Design review of a minibinder against a Uma2 family endonuclease

A histidine on a short helix lay in the middle of the site on this target, a Uma2 family endonuclease from Actinomycetes. The starting design, an 89-residue minibinder, met it and the surrounding surface with its third and fourth helices. All structures and changes in binding described here were predicted, not measured.

Target sequence: MDSLVEQLRPHLPEGHRVSLAPCLYVFPGMSRAFGPDLHVADAEATRIRSSRLPGHALSLVAELTSASTADVDRYDKVECYGVAGIPVYLLVDMQKGSLTVYTAPSPQGYQQQNTVLLGPTVNLPEPFDCPLDTSDWKA

Starting binder sequence: SEEELEKVVKVYEKYIKKAEESDEDVDKILKEMVEAFKNNPMQYSLVKLLREHAKKMPKEWVIFILKEIREFFKEEVEIERKKRKKKNQ

Folding the sequences together gives this model.
Amino acid sequence: MDSLVEQLRPHLPEGHRVSLAPCLYVFPGMSRAFGPDLHVADAEATRIRSSRLPGHALSLVAELTSASTADVDRYDKVECYGVAGIPVYLLVDMQKGSLTVYTAPSPQGYQQQNTVLLGPTVNLPEPFDCPLDTSDWKA
Amino acid sequence: SEEELEKVVKVYEKYIKKAEESDEDVDKILKEMVEAFKNNPMQYSLVKLLREHAKKMPKEWVIFILKEIREFFKEEVEIERKKRKKKNQ
């Protein structure tokens, strides 16, 4: 996760921040709240005096999966983030050594996904438009 | 403050209604909404971000997202009310 933060930092949309700090992002109409492992969000829109942050301030979420992660919980997150209009969702499977990039958010969830093995460079779309080097992410 | 949050919710309600009741382009509605929040940096930034994300969104989806944000701040109003009641006990 530290490599991802450092690679994203120079390519953040204006006024956005990248963080690994535990924060709770809330989606009230979908009755969901999540604490993502890595989050990119508008800094000003997340400057509130609350333990809860508006989920619609997110522009990218990244999460690690493990063998203990329930598939139902994974699908809930993917659906919620896509329906919420969050441009990019990154799912890193450390057991399989793969990265799935979810893009093209829509009212039906993300319309595009691309799964690759870790190691090669992967290109992120707008609003990041940057390569990610995943060579350091291998076990 | 509770009073500031209530004003925020009323702005969201106004523009959601405008979007539902008219054939106006949603980008124009969001532009007006950004200007309405010019003195509220947090809301200005949040709606400006929605406007950027909404460039390829159908109007009905944008209305859904506006309602989601409205509900978030309605819940923040209730949280502030509970804090005042607890403090006054």

Each design was made from the best so far, the incumbent, and compared with it. Edits always refer to the binder.

S1F was predicted to impair binding. The binder's N-terminal serine had no lasting target contact, and phenylalanine only grazed target R49, perhaps leaving a hydrophobic ring exposed for little return.

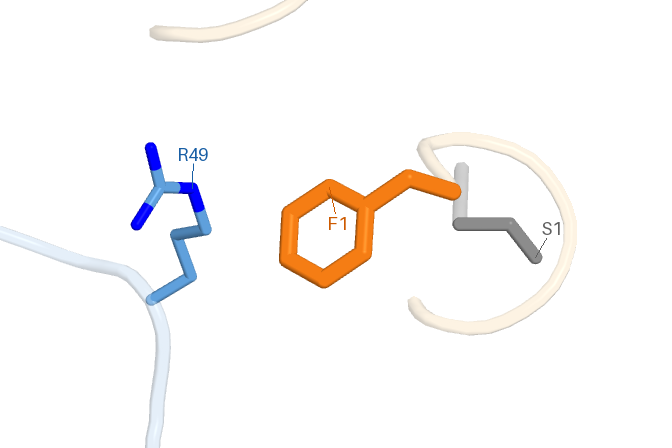
S1F near target R49, with the old side chain gray, the new one orange and target residues blue. Throughout, dashed lines are the polar contacts of just the one model drawn; a bond that most other predictions lack is treated as absent in the text.

With L46I/F64Y/F72N, predicted binding was greatly reduced, and no reliable complex emerged. Binder L46 had rested on target A45 and A57, F64 on target M30 and V83, and F72 among target V26, P28, I48, R52, L53 and P54. A small amide seemed ill suited to that largely nonpolar pocket, though the edits could not be separated.

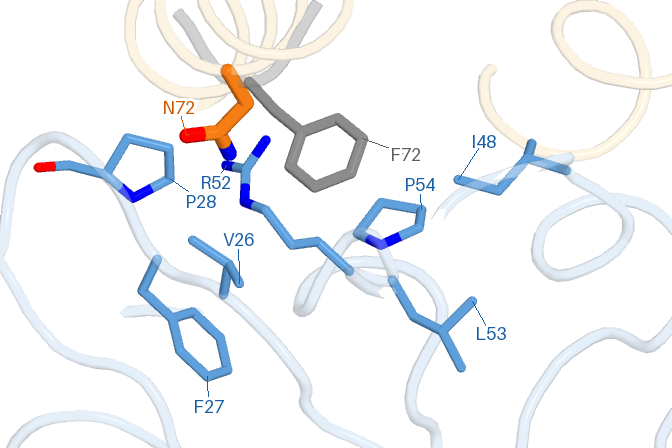
F72N overlaid on the earlier pose, among target V26, P28, I48, R52, L53 and P54.

L46F/E68I/I69V was predicted to impair binding severely, also leaving the pose uncertain. Binder E68 and I69 had both leaned on the central histidine, target H56, and E68 had hydrogen-bonded to the target's G29 backbone. Isoleucine's side chain cannot make that bond, and phenylalanine may have crowded the alanines beneath position 46.

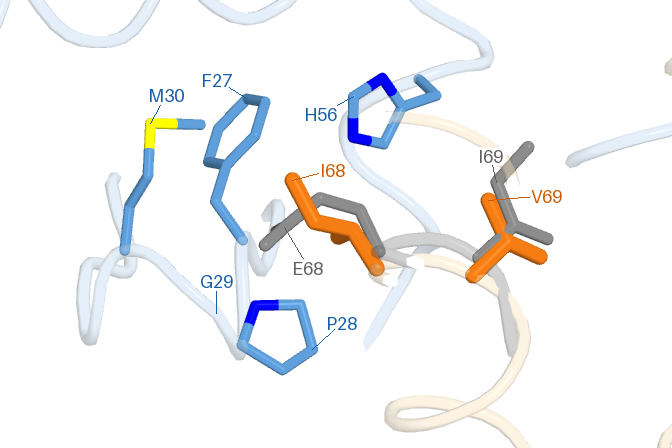
E68I/I69V overlaid on the earlier pose, beside target G29 and H56.

For S45I/L46F/I65L, predicted binding was sharply reduced, with no dependable placement. Binder S45 had lain against target E44, and I65 against target H56. Extra bulk at adjacent positions 45 and 46 may have kept the third helix from seating.

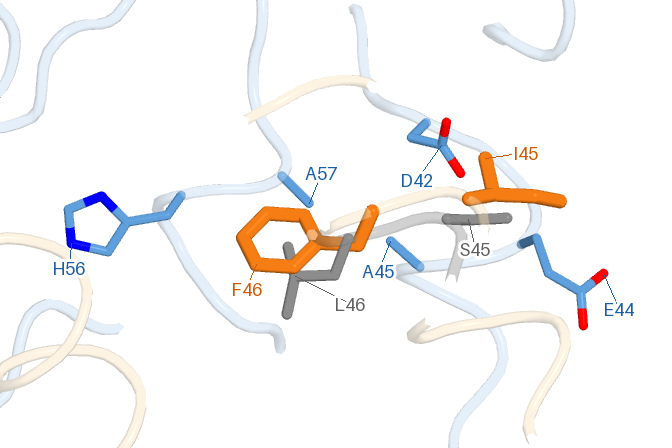
L46F/S45I overlaid on the earlier pose, near target E44, A45 and A57.

E76Q alone was predicted to impair binding greatly, and the binder could not be placed with confidence. The glutamate, on the fourth helix, had formed a salt bridge with target R52 and a hydrogen bond with target S50. Glutamine keeps the reach but drops the charge, suggesting that the charge mattered.

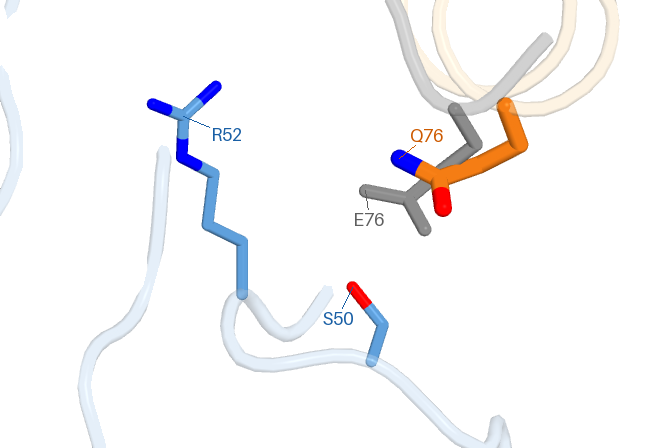
E76Q beside target S50 and R52.

M57I left predicted binding much reduced and the pose unresolved. This methionine, in the loop between the binder's contacting helices, had only brushed target G85, so its contacts did not explain the loss.

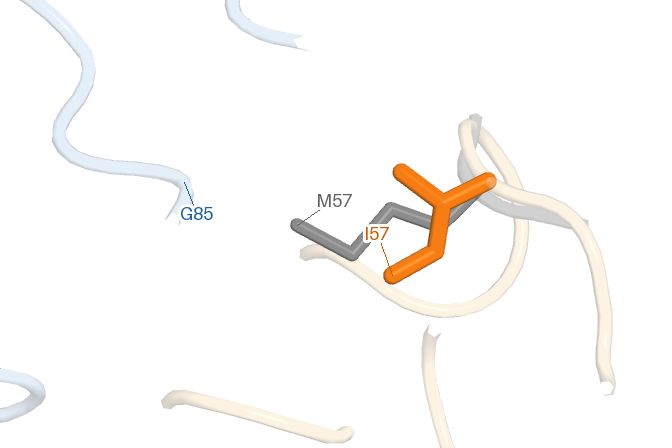
M57I near target G85.

E68V/E76M was predicted to impair binding heavily, yielding no credible complex. Both acids became nonpolar, removing the groups that had bonded to the target's G29 backbone and to its S50 and R52.

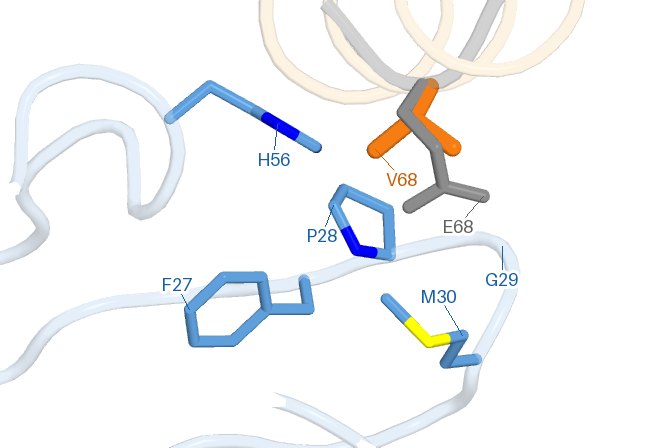
E68V overlaid on the earlier pose, beside target G29, M30 and H56.

After W61S/F64I, predicted binding was greatly reduced and the placement unreliable. Binder W61, early in the fourth helix, had covered target V83, G85, P105, S106 and P107 and hydrogen-bonded to the V83 backbone. Serine could hardly replace that broad ring, and the neighboring aromatic contact on target M30 and V83 was given up too.

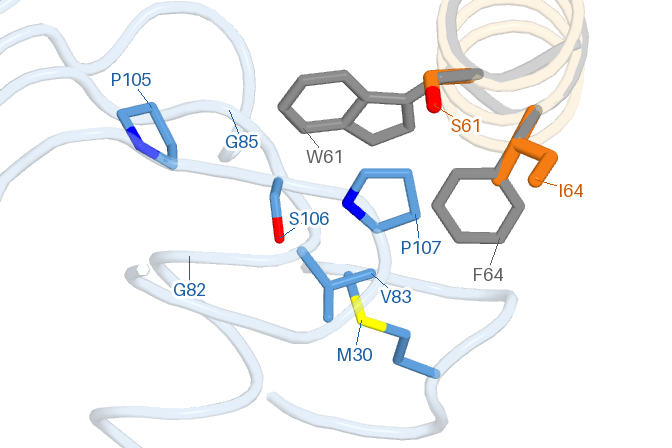
W61S/F64I overlaid on the earlier pose, near target M30, V83 and P105 to P107.

H53R was predicted to improve binding and became the incumbent. Histidine, on the third helix, had simply rested on target P87. Arginine kept that contact and added hydrogen bonds to target S59 and the backbone of H56 and L58, plausibly because its long side chain brought donors within reach. Binder E68 also gained a bond to the target's M30 backbone.

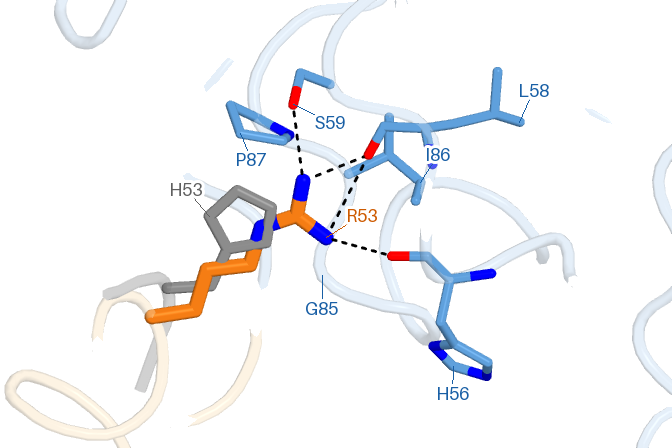
H53R with target H56, L58, S59 and P87.

With S45A/F64A/E68D, predicted binding was substantially reduced. Alanine at 45 scarcely met the target, and alanine at 64 abandoned target M30 and V83. Aspartate still bonded to the target's G29 backbone, and traded the M30 bond for one to H56. Binder R53 lost its bond to target S59. Lost packing was a plausible cause, though no edit was isolated.

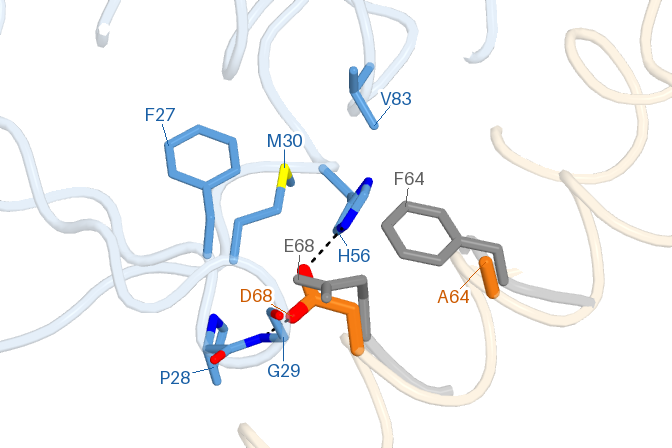
E68D/F64A near target G29, M30, H56 and V83.

Q43N/E68D/E75Q was predicted to improve binding, and all three edits were carried forward. Position 43 had no stable contact before or after. D68 again bonded to target H56 and the G29 backbone in place of G29 and M30, and now lay against target F27. Q75 stayed on target P28 and exchanged a salt bridge with target R52 for a hydrogen bond. The shorter acid may have fitted better beside the histidine, but the credit belonged to the set.

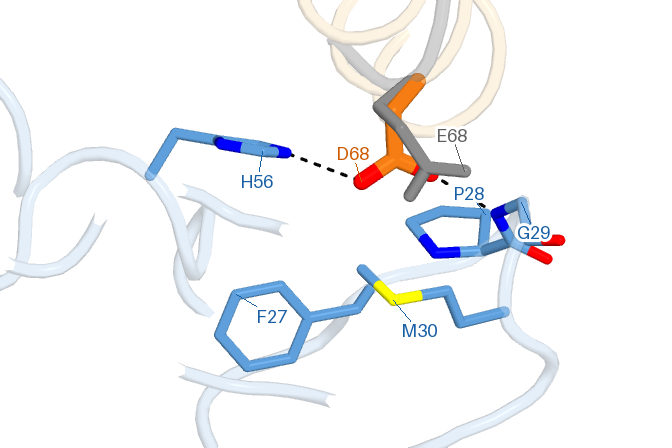
E68D beside target F27, G29 and H56.

D68L/E76K was predicted to impair binding drastically, and no trustworthy pose remained. Leucine removed the acceptor for target G29 and H56, while lysine put a positive charge where an acid had paired with target R52, probably causing repulsion.

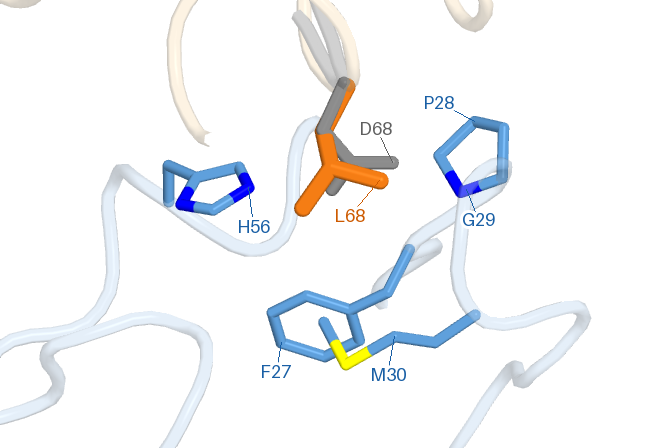
D68L overlaid on the earlier pose, beside target F27, G29 and H56.

For R53Q/I65H/I69M, predicted binding was greatly reduced. Glutamine bonded to the target's G85 backbone but lost arginine's hold on H56, L58, S59 and P87. Both replaced isoleucines' positions stayed against target H56, and binder H65 added bonds to it and the target's V83 backbone. Meanwhile binder W61 slipped off target V83 and G85, and binder K56 lost a salt bridge to target E126. The new bonds apparently did not repay those losses.

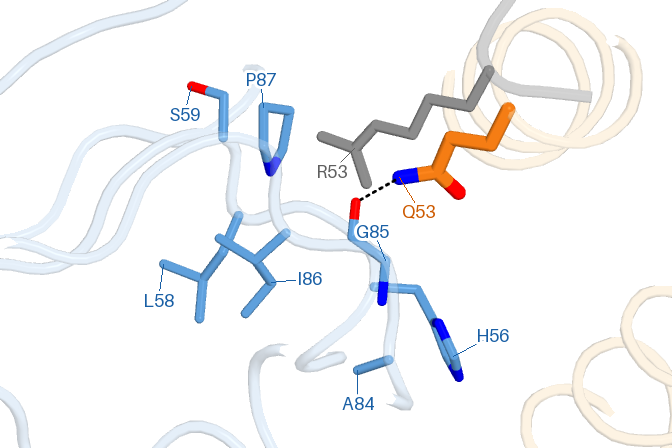
R53Q among target H56, L58, S59, G85 and P87.

L49F/E71A was predicted to impair binding. Leucine, on the third helix, had sat on target A57, whereas phenylalanine lay against target H16, L58 and S59. Alanine at 71 retained the contact with target P28. Binder S45 and L46 lost some packing and R53 lost its bond to the target's H56 backbone, hinting that the ring disturbed the helix's fit.

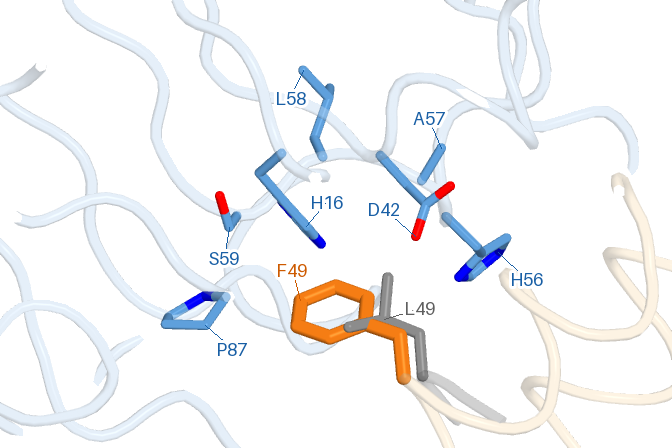
L49F near target H16, A57, L58 and S59.

Predicted binding was reduced by F64N/F72W. Asparagine lost target M30 and V83. Tryptophan kept most of the phenylalanine's pocket and bonded to the target's L53 backbone, but no longer packed against R52. The vacancy at 64 may have been responsible, so the larger ring's own effect stayed open.

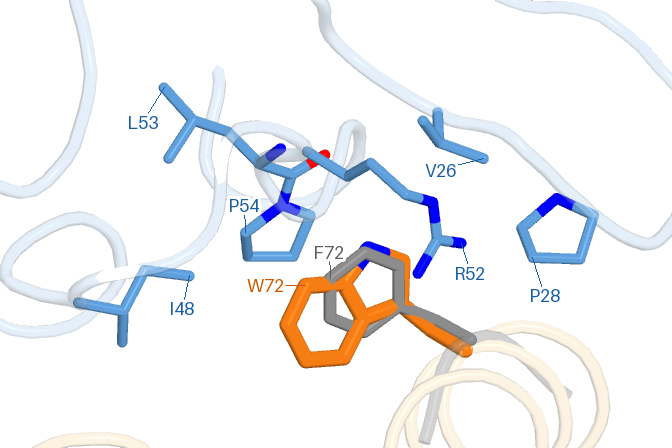
F72W among target V26, P28, I48, R52, L53 and P54.

With S1G/M42V, predicted binding was improved, and this design became the incumbent. Glycine, like serine, had no persistent target contact. Valine, on the third helix, kept methionine's contacts with target A45 and I48 but not P54, and binder E76 came away from target I48. These contacts did not account for the gain.

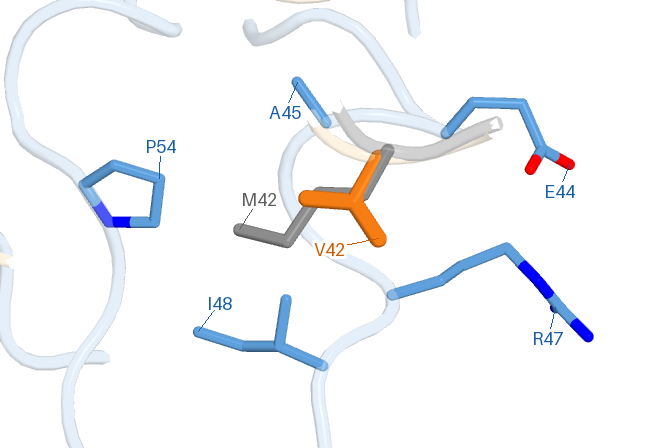
M42V beside target A45, I48 and P54.

F64D/I65L/D68E was predicted to impair binding. Aspartate at 64 lost the nonpolar contact with target M30 and V83, and leucine at 65 moved from target H56 to A84. Glutamate at 68 kept the bond to the target's G29 backbone but not the one to H56. Binder W61 also stopped packing against target V83. Any of these losses could have contributed.

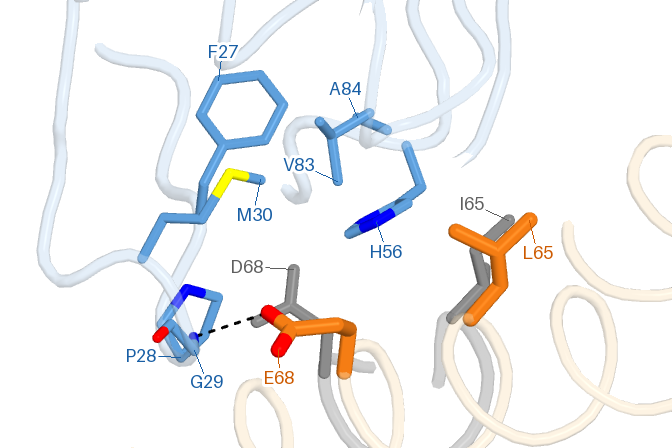
D68E/I65L near target G29, H56, V83 and A84.

The best design overall carried S1G/M42V/Q43N/H53R/E68D/E75Q. Its predicted binding was greatly improved over the start, with a confidently modelled interface.

Final binder sequence: GEEELEKVVKVYEKYIKKAEESDEDVDKILKEMVEAFKNNPVNYSLVKLLRERAKKMPKEWVIFILKDIREFFKQEVEIERKKRKKKNQ

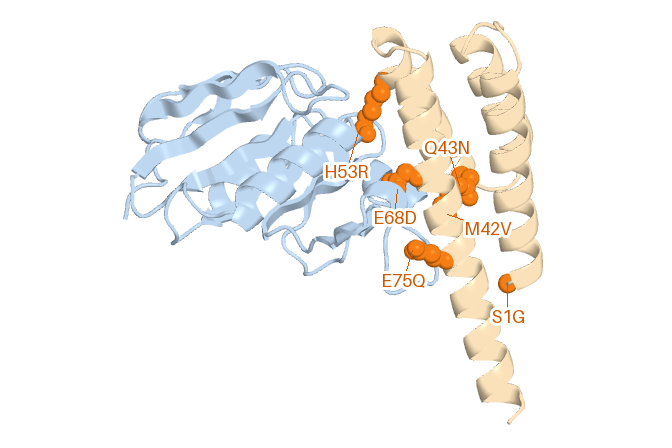
The final complex, with the target pale blue, the binder pale orange and side chains that differ from the start as orange spheres.

The predictions favored a binder with arginine at 53, reaching target S59 and the nearby backbone, and glutamate at 76, facing target S50 and R52. Single edits supported both choices, and another argued for keeping methionine at 57. They also favored an acid at 68, with aspartate in the best design bonding to target G29 and H56.

On the weaker evidence of combined edits, the predictions favored aromatic rings at binder 61, 64 and 72, covering the target's V83 to P107 patch, its M30 and V83, and the pocket lined by P28, I48 and P54, respectively. Compact side chains at binder 42, 45, 46 and 49 and isoleucines at 65 and 69 completed the fit. They disfavored losing the charge at 76, nonpolar residues at 68, shrinking the aromatic anchors, and phenylalanine at 1, 46 or 49.